# Designing a minibinder for the strand edge of a DUF2642 protein

An exposed β-strand poses a mixed chemical problem: its backbone offers hydrogen bonds only to a well-aligned partner, while the side chains around it range from greasy to charged. The target here, a bacterial DUF2642 domain-containing protein, presents such a strand to an 88-residue minibinder. All structures and outcomes below are computed rather than measured, and real binding may differ.

Target sequence: MEEFLKQLMGKKVDISCGTNATFSGEVVDIKSGILYLRDEEERVAYVAIDKIAIVWEEKEHQHRPGFVI

Starting binder: SPADEAMRFRITFRPLGGRVTMTVIFPLPIFQRDAARLIDETADRLVRYLRRRGEDDLTYSIEAPPAIRADAERIARQITAAVRRKLQ

This is the structural model for those sequences.
């Protein structure tokens, strides 16, 4: 799991635990069995890796419309 | 732990016409304790993803230890079936 999550450094992910707990953010660190996620308000969530049920990552080639200002 | 790693699997979903992949990692024991909710939640996220892209179907691939491959295949099929039902 940790090796897998290290490949997601700097990427935005959604995390679902085995309860109703859901976390979203950028992966900023992974150490000592803890995943560190930074949200858009610069707050850091600490997620125990052994509680993670789902890691969601979307990889896409997005093209902005040329006339969106 | 090595034991925890032996109980994890990964499903990668891809829209049929899409240039995007959606990777989901499942620790099997945690997933099984709440499987119906997690399948429904994953299917809902995939439906939103497909609709945003104007897609109406997907394929998947699985990376799993041999001991749990059958469980991973069943879960992938259940998620896919839920996605197709929700897109009707």
């Amino acid at each position: 799991m940790e090796e897998f999550l290290k490949q997601l450094m700097g990427k935005k992910v959604d995390i679902s635990c085995g309860t109703n707990a859901t976390f979203s953010g950028e992966v900023v660190d992974i150490k000592s069995g803890i995943l560190y996620l930074r949200d858009e308000e610069e707050r850091v969530a600490y997620v125990a890796i052994d509680k993670i049920a789902i890691v969601w990552e979307e990889k896409e080639h997005q093209h902005r419309p040329g006339f969106v200002i | 732990s090595p034991a925890d790693e032996a109980m994890r699997f990964r499903i990668t979903f891809r829209p049929l016409g899409g240039r995007v992949t959606m990777t989901v990692i499942f620790p099997l024991p945690i997933f099984q304790r709440d499987a119906a909710r997690l399948i429904d939640e994953t299917a809902d996220r995939l439906v939103r993803y497909l609709r945003r892209r104007g897609e109406d179907d997907l394929t998947y691939s699985i990376e799993a230890p041999p001991a749990i491959r059958a469980d991973a295949e069943r879960i992938a099929r259940q998620i896919t079936a839920a996605v197709r039902r929700k897109l009707q």

In the starting model, the binder's second strand pairs with target V55, E57 and K59. Its second helix lies across target A53, I54 and W56, and its first strand meets target M1 and F4. Each mutant is made from the running best, initially this design, and compared with it. Target residues are always labelled as such; all others are the binder's.

## 1. R19->A/L38->I

Problem: Would R19->A/L38->I bind the target any differently from the running best?

Solution: No, predicted binding is essentially the same, and neither replacement is kept. Loop residue 19 trades packing on target H61 for a backbone hydrogen bond with target K59. In the second helix, L38 rests on target A53 and I54, whereas isoleucine only grazes the latter. I25 gains a backbone bond to target A53 and R8 leaves target M1, so gains may offset losses.

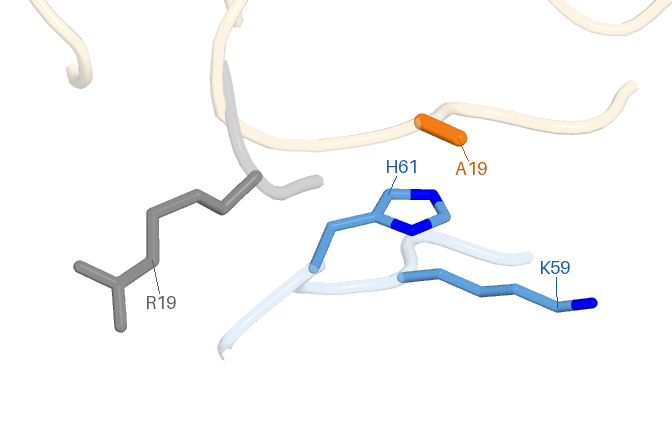
R19->A near target K59 and H61, with the old binder laid onto the new pose, the old side chain gray, the new one orange and target residues blue. Throughout, dashed lines are the polar contacts of just the one model drawn; the description keeps to bonds found in a majority of the models.

## 2. R53->Y

Problem: Indicate whether R53->Y raises, lowers or preserves binding.

Solution: It preserves predicted binding, and R53 stays. This second-helix arginine forms a salt bridge with target E60, while tyrosine packs against target E58 and hydrogen-bonds to it. The acidic patch seems to accept either partner.

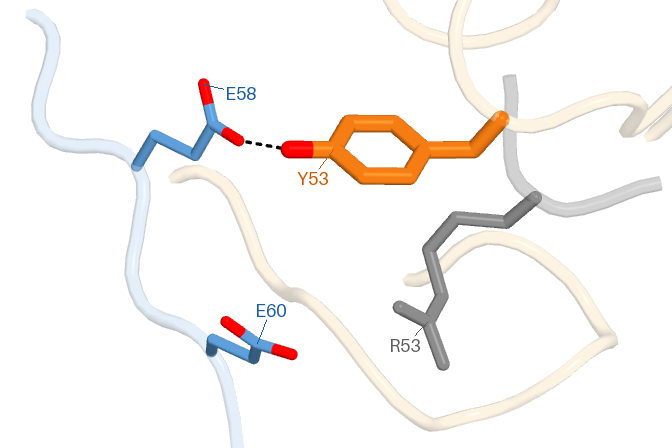
R53->Y beside target E58 and E60.

## 3. R8->V

Problem: What's the verdict on R8->V?

Solution: Favourable: predicted binding improves, and this mutant becomes the running best. On the first strand, arginine touches target M1, while valine reaches target F4 as well. A compact nonpolar side chain probably suits these hydrophobic neighbours better than a long charged one, and valine is also well suited to strands.

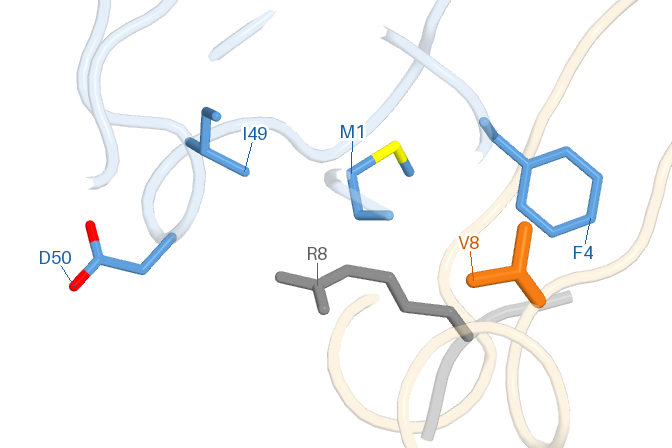
R8->V among target M1, F4, I49 and D50.

## 4. V8->I/I30->L

Problem: Would V8->I/I30->L change how the binder holds the target?

Solution: Yes, it is expected to bind more weakly, so both replacements are dropped. Isoleucine at position 8 keeps target M1 but loses target F4. In the second helix, leucine at 30 adds target I52 to the existing contact with target A53. Losing the aromatic contact is a plausible cause, but neither replacement is tested alone.

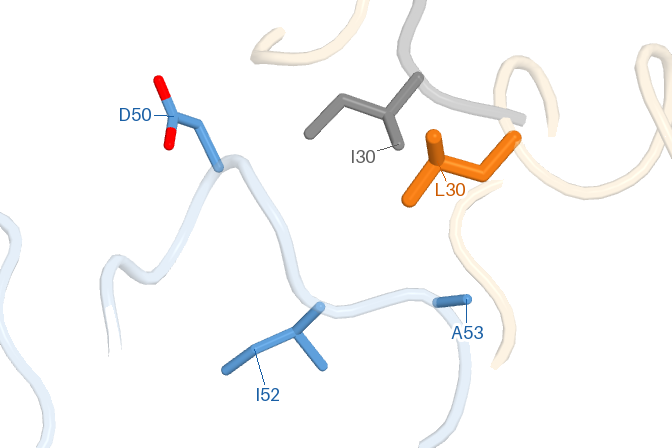
I30->L near target D50, I52 and A53.

## 5. L38->V

Problem: Does L38->V raise, lower or preserve binding?

Solution: It lowers computed binding, and L38 stays. Valine loses target A53 and only brushes target I54. E41 also loses its hydrogen bond to target S16, though T21 gains one to the backbone of target K59. Valine may be too short here. However, isoleucine makes similarly scant contact in mutant 1 without a net penalty, so lost packing may not be the whole explanation.

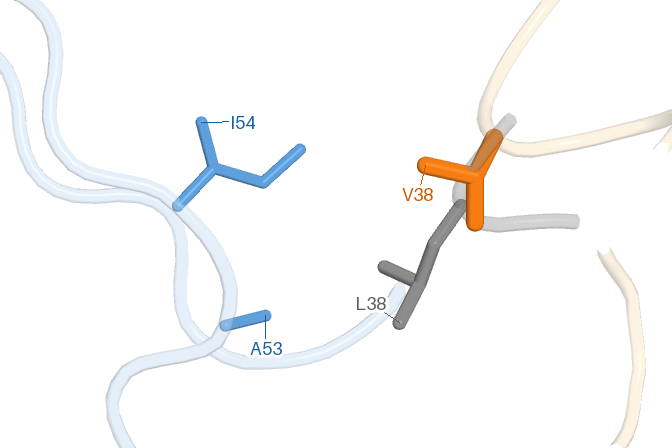
L38->V facing target A53 and I54.

## 6. D34->H

Problem: What's the verdict on D34->H?

Solution: Neutral. Modelled binding is unchanged, as is the running best. The aspartate in the second helix has no lasting target contact, whereas histidine lies against target G18 and hydrogen-bonds to its backbone. R37 gains packing on target N20, while M22 loses target E58. The added loop contacts bring no clear net benefit in this design.

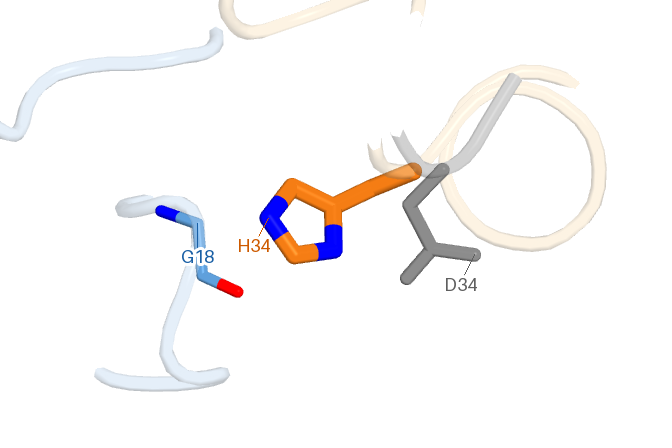
D34->H beside target G18, with the old binder superimposed on the new pose.

## 7. V20->P

Problem: Would V20->P make any difference to binding?

Solution: No, essentially none is predicted, and V20 remains. Proline keeps this second-strand position against target E58 and adds target E60, while R19 meets target H61 and I30 meets target I52. Proline lacks a backbone NH and often disrupts strands, but it may be tolerated here because the pairing bonds come from neighbouring residues.

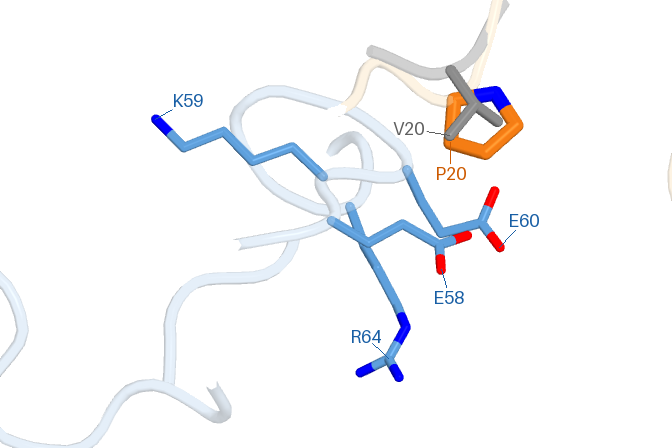
V20->P near target E58, K59, E60 and R64.

## 8. P66->A

Problem: Indicate whether P66->A strengthens, weakens or preserves binding.

Solution: It preserves binding in the model and is not carried forward. Neither proline nor alanine at this loop position keeps in touch with the target, which probably explains the indifference.

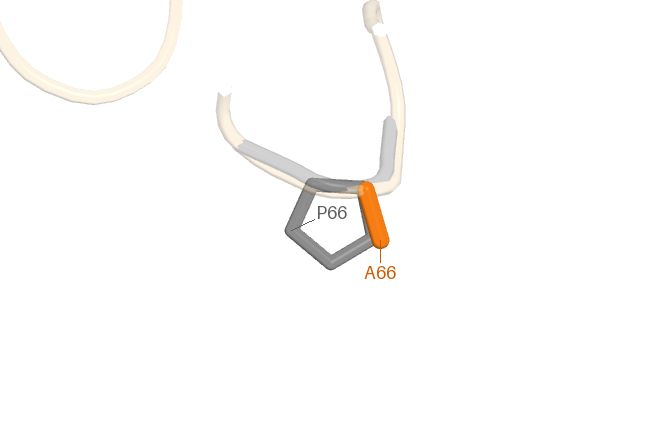
P66->A, with the old binder laid onto the new pose and no target residue near enough to draw.

## 9. R10->V/L38->F

Problem: How does R10->V/L38->F fare?

Solution: It is neutral for predicted binding, so the running best stands. On the first strand, valine retains contact with target F4 but cannot make arginine's hydrogen bond to target Q7. Phenylalanine at 38 covers target A53 and I54 as leucine does, and I30 picks up target I52. There appears to be room for a larger hydrophobic side chain at 38.

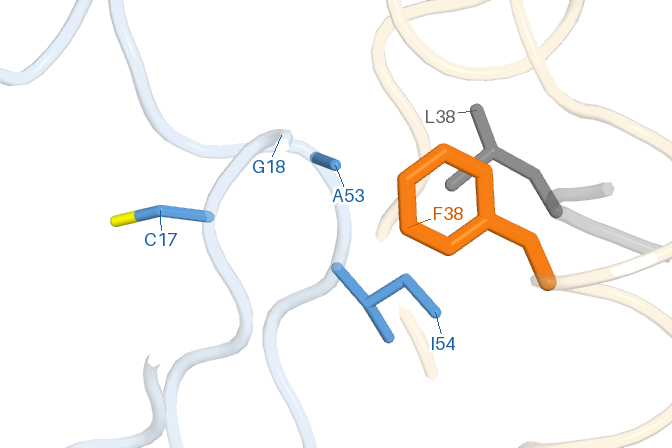
L38->F among target C17, G18, A53 and I54.

## 10. D4->F

Problem: Would D4->F bind any differently from the running best?

Solution: No, computed binding is about the same, and D4 is retained. Either side chain at this first-helix position only skims target M1, so the aromatic ring seems to find little surface to bury. Elsewhere, I30 gains contact with target I52, to no evident effect.

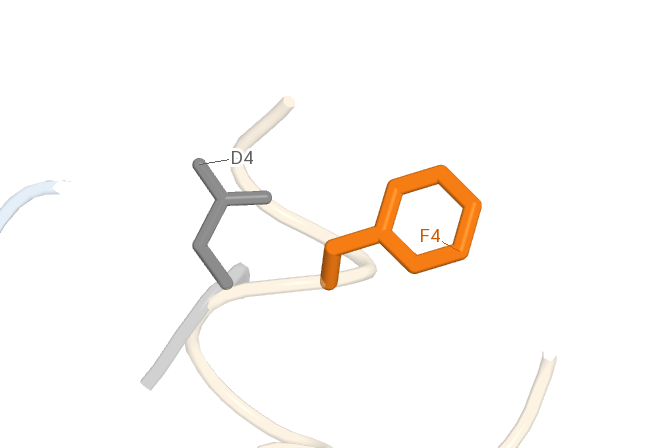
D4->F, with the old binder overlaid on the new pose and no target residue close enough to show.

## 11. P27->N

Problem: Does P27->N raise, lower or preserve binding?

Solution: It raises predicted binding, and N27 joins V8 in the running best. Proline on the second strand touches target M1 and A53. Asparagine keeps the latter contact and adds a backbone-to-backbone hydrogen bond with that residue. I30 gains target K51 and I52, and F31 gains target I54, while L38 loses target A53. Restoring a backbone NH probably extends the strand pairing; whether asparagine's own side chain matters is untested.

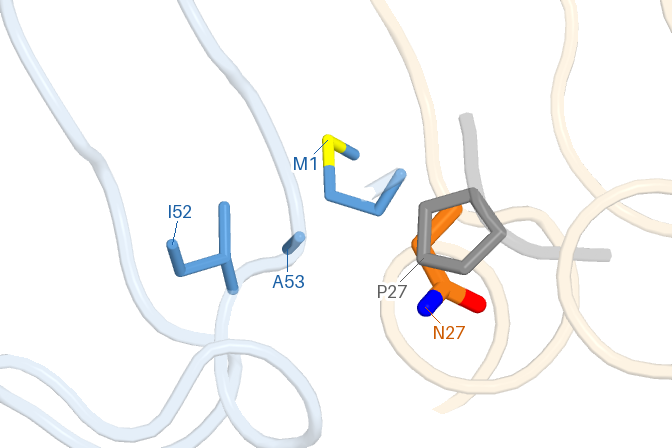
P27->N near target M1, I52 and A53.

## 12. R10->S

Problem: What's the verdict on R10->S?

Solution: Neutral, with no real change in expected binding, and R10 stays. In the running best, this arginine only just reaches target Q7, and serine makes no stable contact. There is apparently little to lose by shortening it.

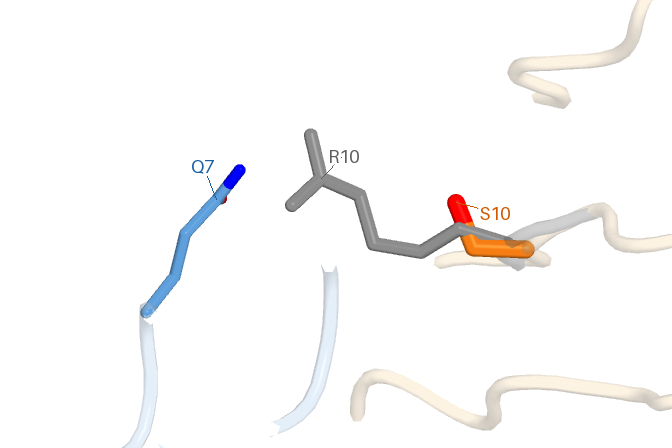
R10->S near target Q7.

## 13. D34->H/Y49->L

Problem: Would D34->H/Y49->L alter binding to the target?

Solution: Yes, it is predicted to bind far more strongly, and both second-helix replacements enter the running best. Where aspartate grazes target G18, histidine packs against it and hydrogen-bonds to its backbone. Leucine at 49 rests on target E58, as tyrosine does. R10 gains a hydrogen bond to target Q7, T21 gains one to target H61, and V24 reaches target I54. Meanwhile, M22 and L46 leave target W56, and E41 loses its bond to target S16.

Histidine makes the same contacts without benefit in mutant 6, and Y49->L is never tried alone. The gain could therefore come from leucine, from the pair, or from histidine now that N27 is present.

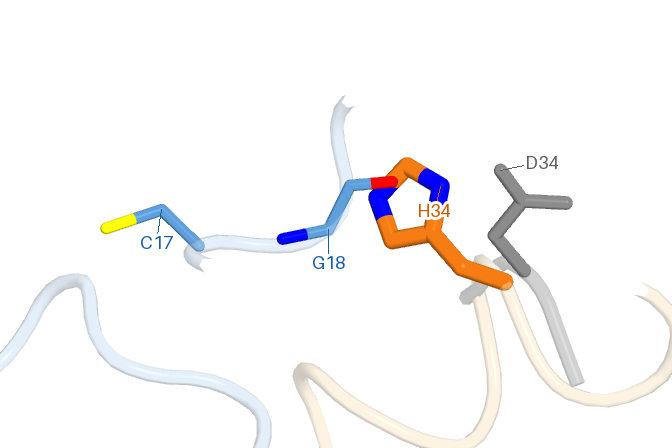
D34->H beside target C17 and G18.

## 14. D4->A/T21->S

Problem: Indicate whether D4->A/T21->S raises, lowers or preserves binding.

Solution: It preserves modelled binding, and neither replacement is adopted. Position 4 has no lasting contact either way. On the second strand, serine keeps threonine's backbone pairing with target K59 and its hydrogen bond to target H61, suggesting that the methyl group is dispensable. E5 loses a bond to the backbone of target E3, and V20 leaves target E58, without apparent cost.

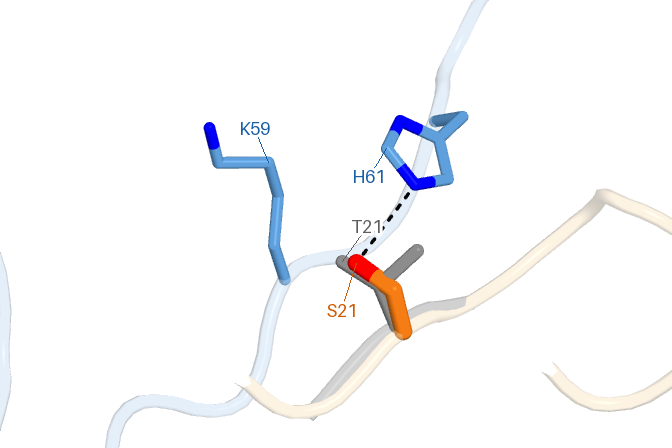
T21->S alongside target K59 and H61.

## 15. R52->A

Problem: What's the verdict on R52->A?

Solution: Neutral. Predicted binding holds steady, and the running best keeps R52. Alanine removes a salt bridge from the second helix to target E58 and offers no contact in return. Such bridges can be worth little, perhaps because water solvates the separated charges nearly as well.

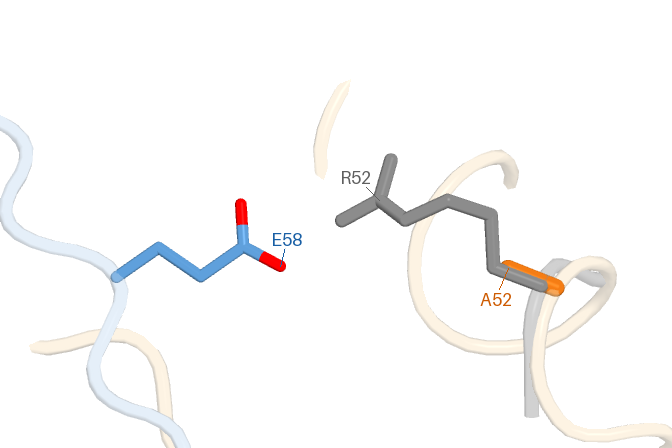
R52->A opposite target E58.

## 16. L49->I

Problem: Would L49->I bind the target any differently?

Solution: No, the prediction is essentially the same, so L49 remains. Both isomers lie against target E58, suggesting that this contact is insensitive to where the side chain branches.

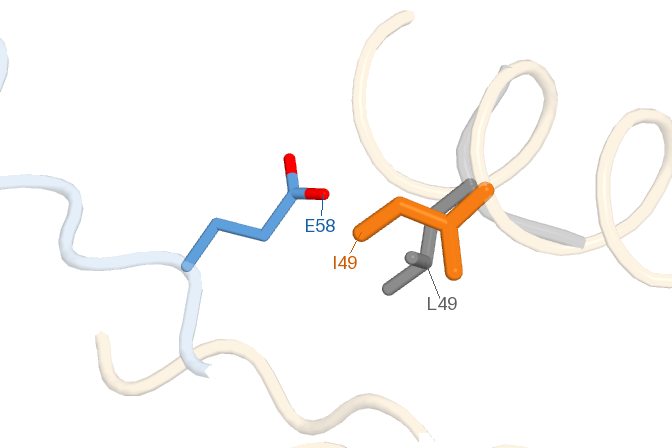
L49->I beside target E58.

## 17. V8->A/T21->L

Problem: Does V8->A/T21->L raise, lower or preserve binding?

Solution: It preserves computed binding, and the running best stands. Alanine still touches target M1 and F4. Leucine loses threonine's hydrogen bond to target H61 but keeps the backbone pairing with target K59, which may matter more. Nearby, R19 loses its backbone bond with target H61, V20 shifts from target E58 to target K59, and M22 regains target W56. E5 stops packing on target E3 and approaches the like charge of target E2. Together, these shifts appear to balance.

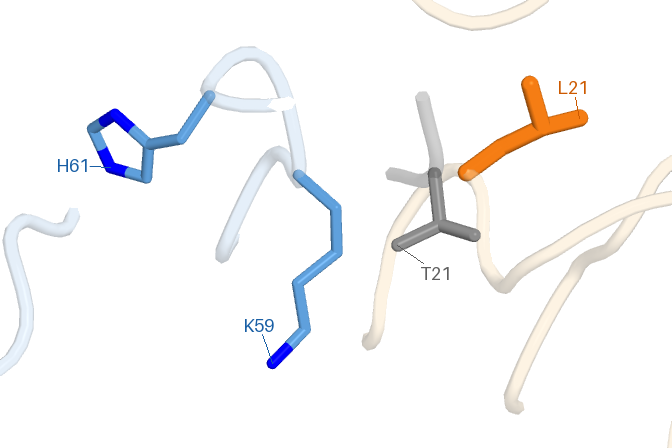
T21->L alongside target K59 and H61.

## The best design and what this target wants

The overall best is mutant 13, which carries R8->V/P27->N/D34->H/Y49->L. It is predicted to bind far better than the start, with a confidently modelled interface.

Final binder: SPADEAMVFRITFRPLGGRVTMTVIFNLPIFQRHAARLIDETADRLVRLLRRRGEDDLTYSIEAPPAIRADAERIARQITAAVRRKLQ

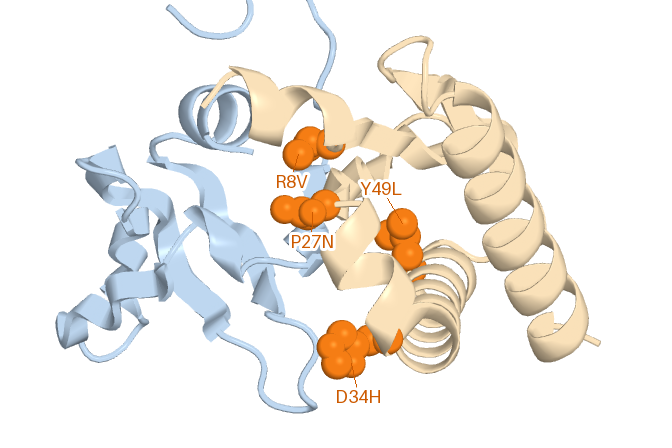
The whole final complex, with the target pale blue, the binder pale orange and the side chains that differ from the start as orange spheres.

The predictions favour an extended strand pairing, in which binder positions 19, 21, 23, 25 and 27 bond to the backbones of target H61, K59, E57, V55 and A53, respectively. Position 27 appears to need a backbone NH, as asparagine provides, whereas position 20 tolerates proline.

Around that strand, they favour nonpolar packing. A small side chain at 8 meets target M1 and F4, with I25 alongside, while V24, F26, I30, F31 and L38 cover target A53, I54 and W56. Position 38 suits leucine and seems to accept phenylalanine. The largest predicted gain comes with histidine at 34, against target G18, together with leucine at 49, where isoleucine serves about as well.

Arginines at 45, 52 and 53 complement target D14, E58 and E60, although the latter two can each be replaced without predicted loss. The choices to avoid, by these predictions, are arginine at 8, proline at 27, valine at 38, and isoleucine at 8 combined with leucine at 30.